Side-chain changes in a minibinder against ethanolamine-phosphate cytidylyltransferase

The target was ethanolamine-phosphate cytidylyltransferase from Bacteroidota: MGFIYVDGAFDLFHEGHINLLKRAASYGKVIVGIHDDDFVASYKRRPYIPQQTRYEVVRACRYVERVIEGVGMVTREMIDEYQIDLVVHGDDFNDDQTLFHYKIAIERGILKYLPYTQGISSTQLIRGIESRFEAQ

The starting minibinder was: MTIPDQGARVKGNAKPAEMWRRKAEADPGDDEAREIHEFYMERVALSKEYLQAMIAGKIPDDLQRRYDRAFN

Computed backbone of the complex, before any changes:
């Protein structure tokens, strides 16, 4: 069975997320691991959208076969349990975090880099909102 | 980064640090669990140090560099 694993915060779900998941779905059935609020805070900022909402929004995406709620590190146990054939590289981590978070996927030669949509990100959306309130 | 956000970062690293500590203690031969525990313990220590510096109102240059490498 061809299972494709994508993980991340998926905060402020937008077209960039959809395009990534659509591209991942061309390789097999997509399992999305969604980081809970505490885990996102460990490497980023506190999410703007609560984890329960992020789970449900992503679960409704047509390209998503399954959501795993509240995942952490990508481990041997997780890859084996869900029979993951490919792990899609996320853009949430710096270089050191990326190497560690995806260490097992790298060792097994199953880490995949997919193009991300330029011109949209959760950070850009937040900055756009903030700029509308600065004049007040 | 605000002080509450930095506090959330401390907590966010402390939770997996404790979970992986228990996994490593349960199986001393599990090198993966030990490495993951050590990773999060380093992040707990660094994020706590940064939080204290923020509260004190001064972040030393060496601390800022270490923090940026780990989190930015």
């Amino acid at each position: 069975m061809g299972f494709i694993y994508v993980d991340g915060a998926f905060d402020l779900f937008h077209e960039g997320h959809i395009n990534l998941l659509k591209r991942a779905a061309s390789y097999g059935k997509v399992i999305v691991g969604i980081h809970d609020d505490d885990f996102v805070a460990s490497y980023k900022r506190r999410p703007y959208i609560p984890q329960q909402t992020r789970y449900e929004v992503v679960r409704a995406c047509r390209y998503v076969e399954r959501v795993i709620e509240g995942v952490g590190m990508v481990t041997r146990e997780m890859i084996d349990e869900y029979q993951i054939d490919l792990v899609v590289h996320g853009d949430d981590f710096n270089d050191d975090q990326t190497l560690f978070h995806y260490k097992i996927a790298i060792e097994r030669g199953i880490l995949k880099y997919l193009p991300y949509t330029q011109g949209i990100s959760s950070t850009q959306l937040i900055r756009g909102i903030e700029s509308r309130f600065e004049a007040q | 980064m605000t002080i509450p956000d930095q506090g959330a970062r401390v907590k966010g690293n402390a939770k997996p640090a404790e979970m992986w500590r228990r996994k490593a203690e349960a199986d001393p031969g599990d090198d993966e669990a030990r490495e993951i525990h050590e990773f999060y313990m380093e992040r707990v220590a660094l994020s706590k140090e940064y939080l204290q510096a923020m509260i004190a109102g001064k972040i030393p240059d060496d601390l800022q560099r270490r923090y940026d490498r780990a989190f930015n």

All structures and binding effects described here were computed, and none were measured.

The first mutant, R9T in helix 1, was predicted to impair binding severely. The binder's Arg9 had hydrogen-bonded to the backbone of the target's Ala41 and Lys44 and rested against Ser42. Threonine only grazed that patch, and the binder's Asp5 and Ala8 lost their hold on the target's Arg46. Its short, branched side chain probably could not reach the same backbone groups.

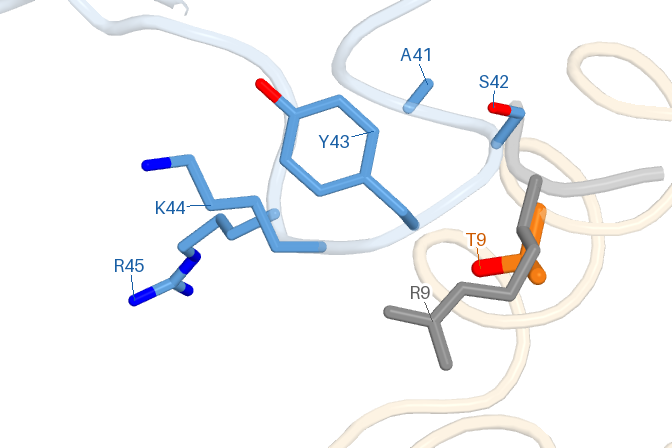
R9T beside target residues Ala41 to Arg45, with the old side chain gray, the new one orange and the target's residues blue. In every panel, a dashed line is a polar contact in that particular model; the text goes by what most predictions agree on, which may be fewer bonds.

P16Y/W20Y was favored by the calculation and became the parent sequence. In helix 1, Pro16 had made no stable contact, whereas Tyr16 hydrogen-bonded to the target's Asp36 and lay against Asp38 and Phe39. The binder's Tyr20 only brushed the target's Met73 and Thr75, the latter having been Trp20's packing partner. The new contacts, or removing a proline from a helix, may explain the gain, but neither change was tested alone.

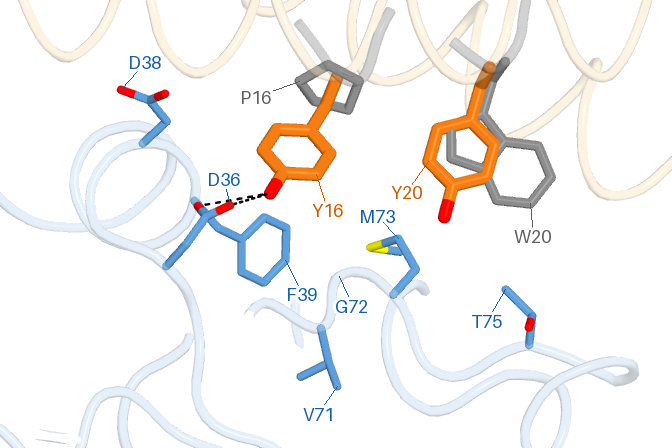
P16Y/W20Y with target residues including Asp36, Asp38, Phe39, Met73 and Thr75.

By the model, R9I/N13Y was far less likely to bind. In the parent sequence, Arg9 and Asn13 both leaned on the target's Ser42 and hydrogen-bonded to the backbone of Lys44 and Ser42, respectively. The mutant could not be placed reliably on the target, so loss of these polar anchors was only a plausible explanation.

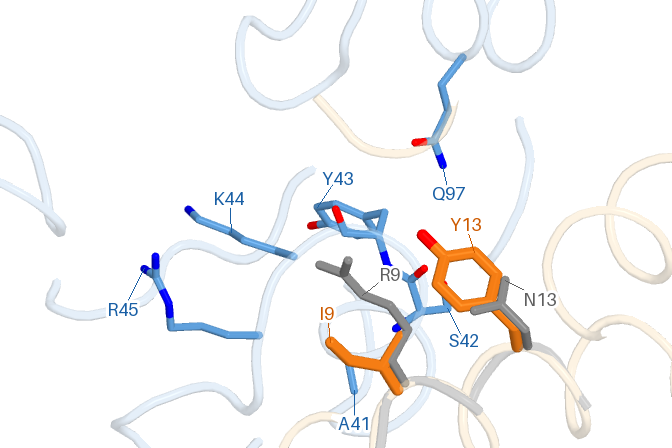
R9I/N13Y laid onto the pose of the parent sequence, near target residues Ala41 to Arg45 and Gln97.

I36M/F71E was expected to reduce affinity sharply. In helix 2, methionine kept isoleucine's packing against the target's Met73 and Phe100. In helix 3, Glu71 replaced a loosely touching ring, and backbone hydrogen bonding to the target's Asn94 shifted from the binder's Arg69 to Glu71 and Asn72. These contacts did not explain so large a drop or show which change caused it.

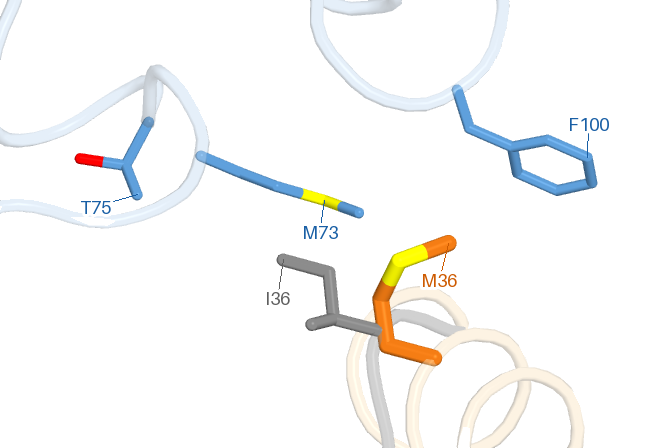
I36M with target residues Met73, Thr75 and Phe100.

Y20F was predicted to be tolerated, with no clear gain, and was not kept. Phenylalanine settled against the target's Thr75, which tyrosine had only skimmed. The hydroxyl therefore seemed to contribute little at this position.

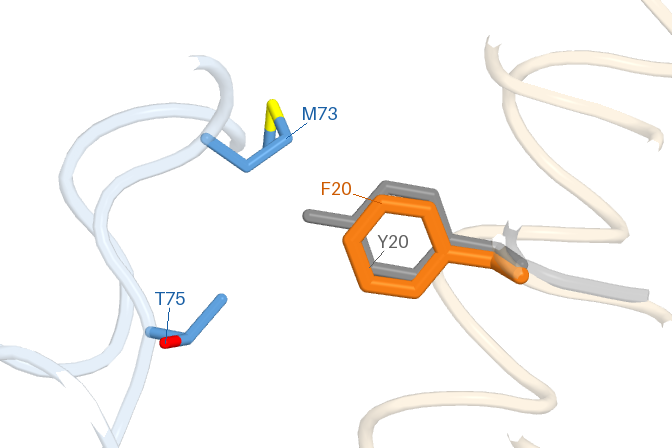
Y20F next to the target's Met73 and Thr75.

The calculation was indifferent to P4F, so Pro4 stayed. This proline, early in helix 1, had lightly touched the target's Arg46, and phenylalanine found no lasting partner. The binder's Asp5 lost its salt bridge to Arg46, and its Arg69 lost a backbone hydrogen bond to the target's Asn94, at no evident cost.

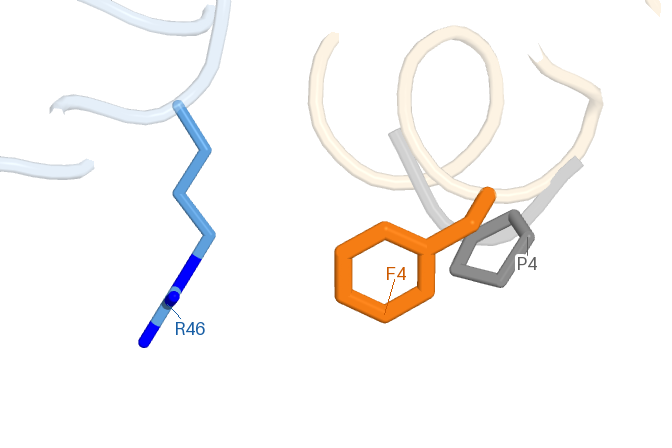
P4F near the target's Arg46.

E32L in helix 2 was predicted to be damaging. Glu32 had hydrogen-bonded to the backbone of the target's Arg76 while lying against Thr75 and Ile104. Leucine retained only the Ile104 contact. Its side chain cannot accept a hydrogen bond, which suggested that hydrophobic contact alone was insufficient here.

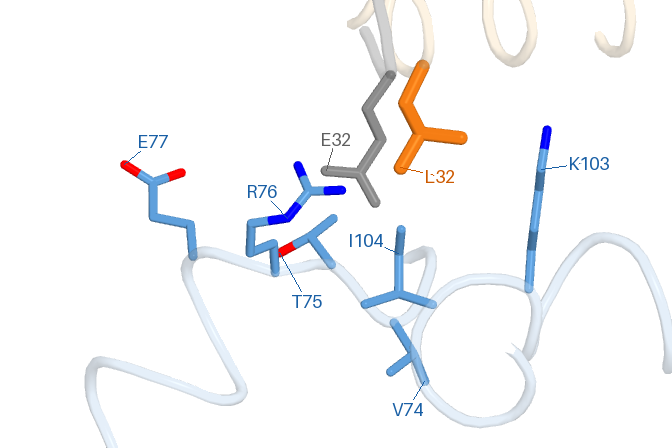
E32L with target residues including Thr75, Arg76 and Ile104.

The calculation strongly disfavored D5P/R9I. Proline gave up Asp5's salt bridge with the target's Arg46, and isoleucine made only glancing contacts where Arg9 had bonded to the target's Lys44 backbone. The binder's Ala8 and Lys15 also lost contact with the target's Arg46 and Asp36, respectively, although its Tyr16 gained a hydrogen bond to the target's Phe39 backbone. Either change could have unsettled helix 1.

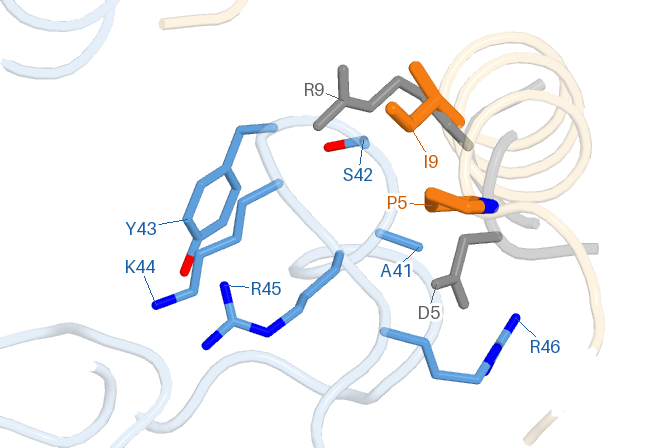
D5P/R9I along target residues Ala41 to Arg46.

R9N left predicted binding about the same and was not carried forward. Asparagine hydrogen-bonded to the backbone of the target's Ala41 and Ser42 in place of Lys44, and the binder's Asn72 gained a backbone hydrogen bond to the target's Asn94. Set beside threonine and isoleucine, this suggested that position 9 needed to bond to the target's backbone more than it needed length or positive charge.

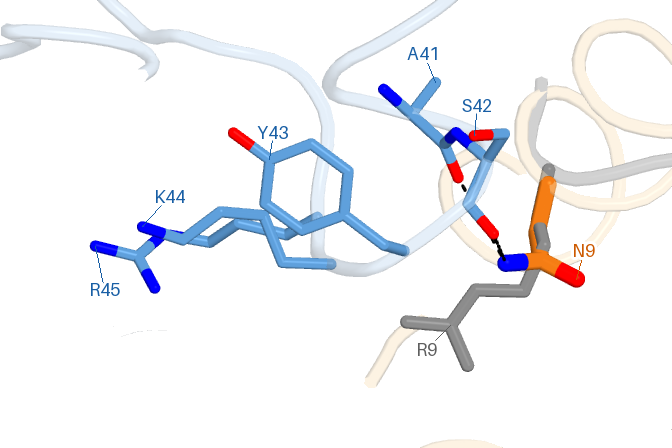
R9N beside target residues Ala41 to Arg45.

A large loss of affinity was expected for K15Y/I36W. Lys15 in helix 1 had formed salt bridges with the target's Asp36 and Asp38, whereas neutral tyrosine scarcely reached Asp38. Tryptophan kept position 36 against the target's Met73 and Phe100 and added Thr75, but the binder's Ala8 and Arg9 lost their packing against the target's Arg46 and Ser42. Lost charge pairing, a bulky ring shifting the binder, or both could have been responsible.

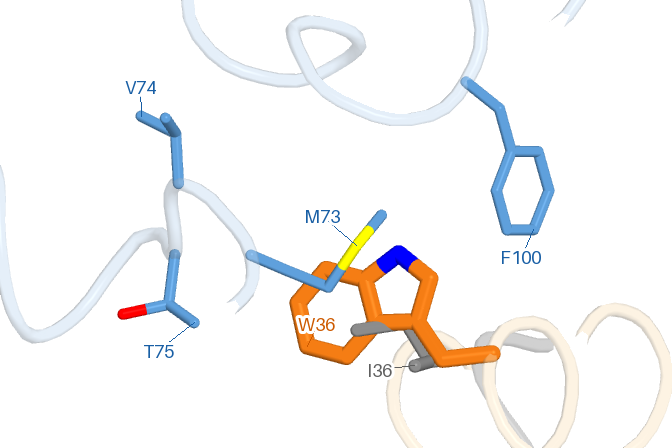
I36W among target residues Met73, Val74, Thr75 and Phe100.

D5M was less likely to bind, by the model. Methionine could not replace the aspartate's salt bridge with the target's Arg46 and merely brushed Arg45, while the binder's Ala8 also came away from Arg46. Since P4F had lost the same bridge without penalty, the additional loss of Ala8 packing may have mattered more.

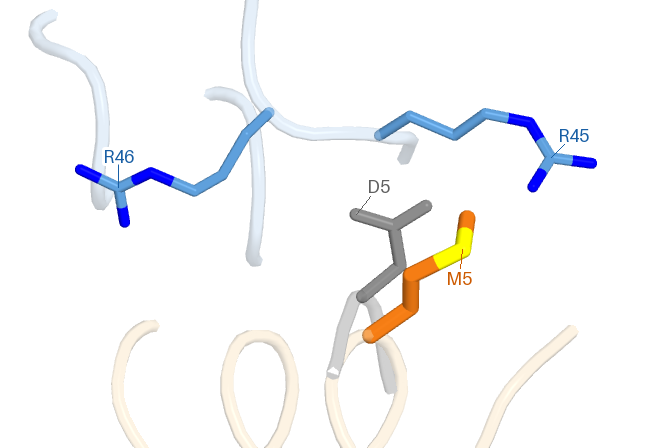
D5M with the target's Arg45 and Arg46.

F71L in helix 3 was predicted to impair binding. Phenylalanine had made only faint contact with the target's Ser42, Tyr43 and Asn94, and leucine still grazed the first two. That small difference did not account for the result, although both mutants that removed this ring had fared worse.

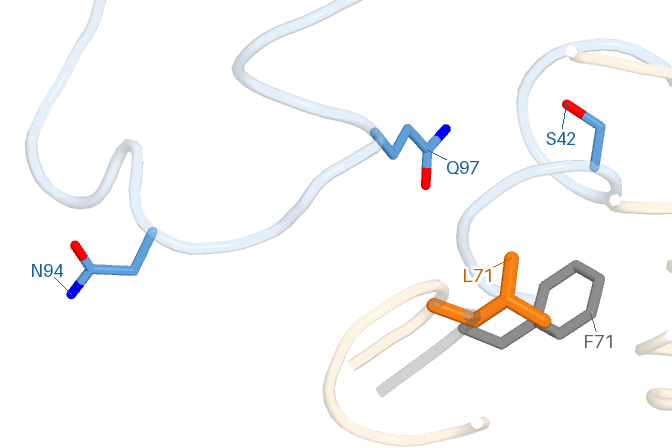
F71L near target residues Ser42, Asn94 and Gln97.

Y16Q was about as likely to bind as the parent sequence, by the model, and Tyr16 was retained. Glutamine stayed against the target's Phe39 but lost the hydrogen bond to Asp36 and the packing with Asp38. The binder's Lys11 gained a salt bridge to that Asp38, perhaps compensating. An aromatic ring thus appeared optional at position 16.

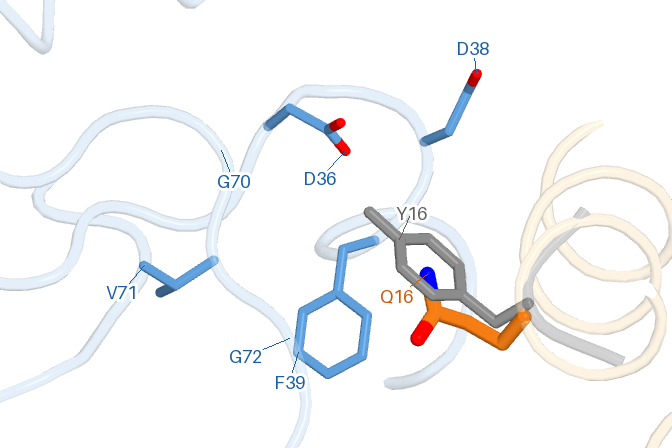
Y16Q with target residues including Asp36, Asp38 and Phe39.

K15R was expected to leave affinity essentially unchanged and was not adopted. Arginine reproduced lysine's salt bridges with the target's Asp36 and Asp38, along with its packing against Asp38. This acidic patch apparently accepted either positive side chain.

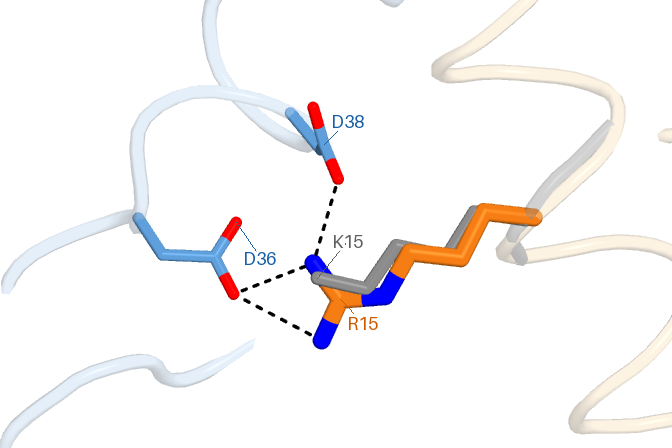
K15R beside the target's Asp36 and Asp38.

E32A/E35L was predicted to be highly damaging. Alanine lost all of Glu32's contacts, including the hydrogen bond to the target's Arg76 backbone. Leucine exchanged Glu35's salt bridge with the target's Lys103 for a light touch on Phe100. Helix 2 probably relied on these carboxylates, in keeping with E32L, though the share due to E35L was not isolated.

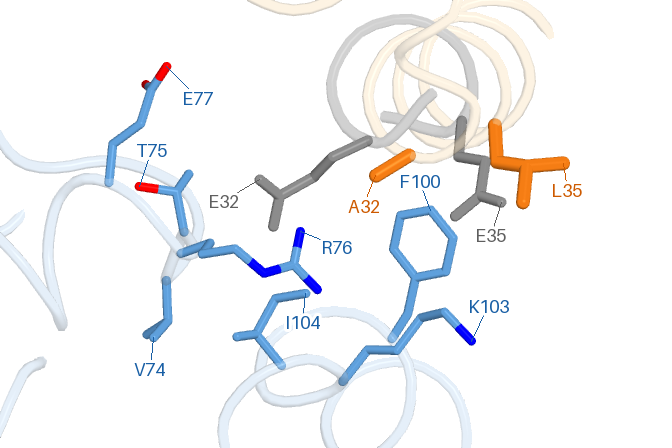
E32A/E35L with target residues including Arg76, Phe100, Lys103 and Ile104.

R43M in helix 2 was predicted to improve binding greatly and became the parent sequence. Arg43 had hydrogen-bonded to the backbone of the target's Ser42, whereas methionine nestled against Gln97. The binder's Arg9 gained a hydrogen bond to the target's Tyr43 backbone, its Asn13 gained one to Gln97, and its Tyr16 reached the target's Gly72. Meanwhile, the binder's Tyr40 left the target's Met73, and its Arg69 lost the bond to Asn94. A flexible, uncharged side chain may have let the neighboring helix seat better, outweighing those losses.

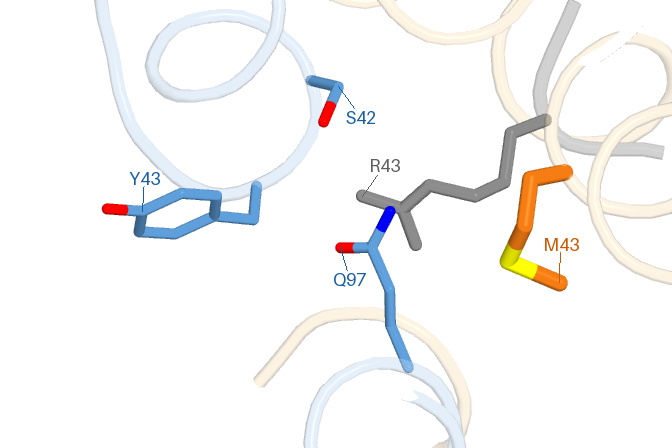
R43M with target residues Ser42, Tyr43 and Gln97.

The best design overall carried P16Y/W20Y/R43M and, by the model, was far more likely to bind than the starting design, with a confidently predicted interface. Its sequence was: MTIPDQGARVKGNAKYAEMYRRKAEADPGDDEAREIHEFYMEMVALSKEYLQAMIAGKIPDDLQRRYDRAFN

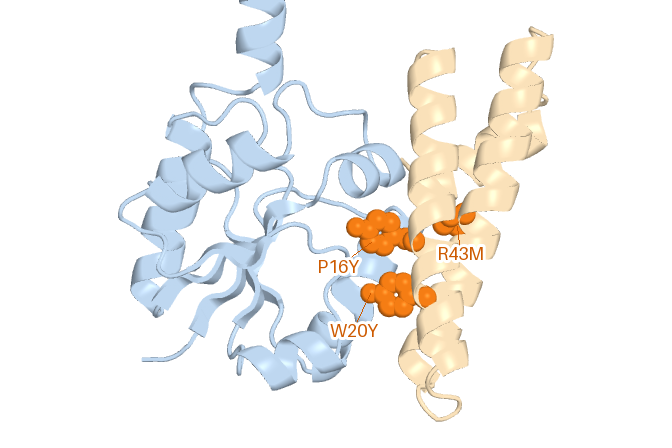
The whole final complex, with the target pale blue, the binder pale orange and the side chains that differ from the start as orange spheres.

In helix 1, the predictions favored side chains that could hydrogen-bond to the target's backbone from Ala41 to Lys44: arginine or asparagine at position 9, alongside Asn13. They also favored keeping the binder's Ala8 against the target's Arg46, lysine or arginine at 15 facing the target's Asp36 and Asp38, and tyrosine or glutamine at 16 against the target's Phe39. Position 20 accepted tyrosine or phenylalanine.

In helix 2, the predictions favored Glu32 for the target's Arg76 backbone, Glu35 for its Lys103, and Ile36 for its hydrophobic Met73 and Phe100, though the evidence at 35 and 36 came only from paired changes. Methionine at 43, against the target's Gln97, gave the clearest single gain, and the binder's Phe39 and Phe71 also lay against that glutamine in the final model. The calculations argued against threonine or isoleucine at 9, against replacing Phe71, and against trading the charged residues at 5, 15, 32 and 35 for hydrophobic ones.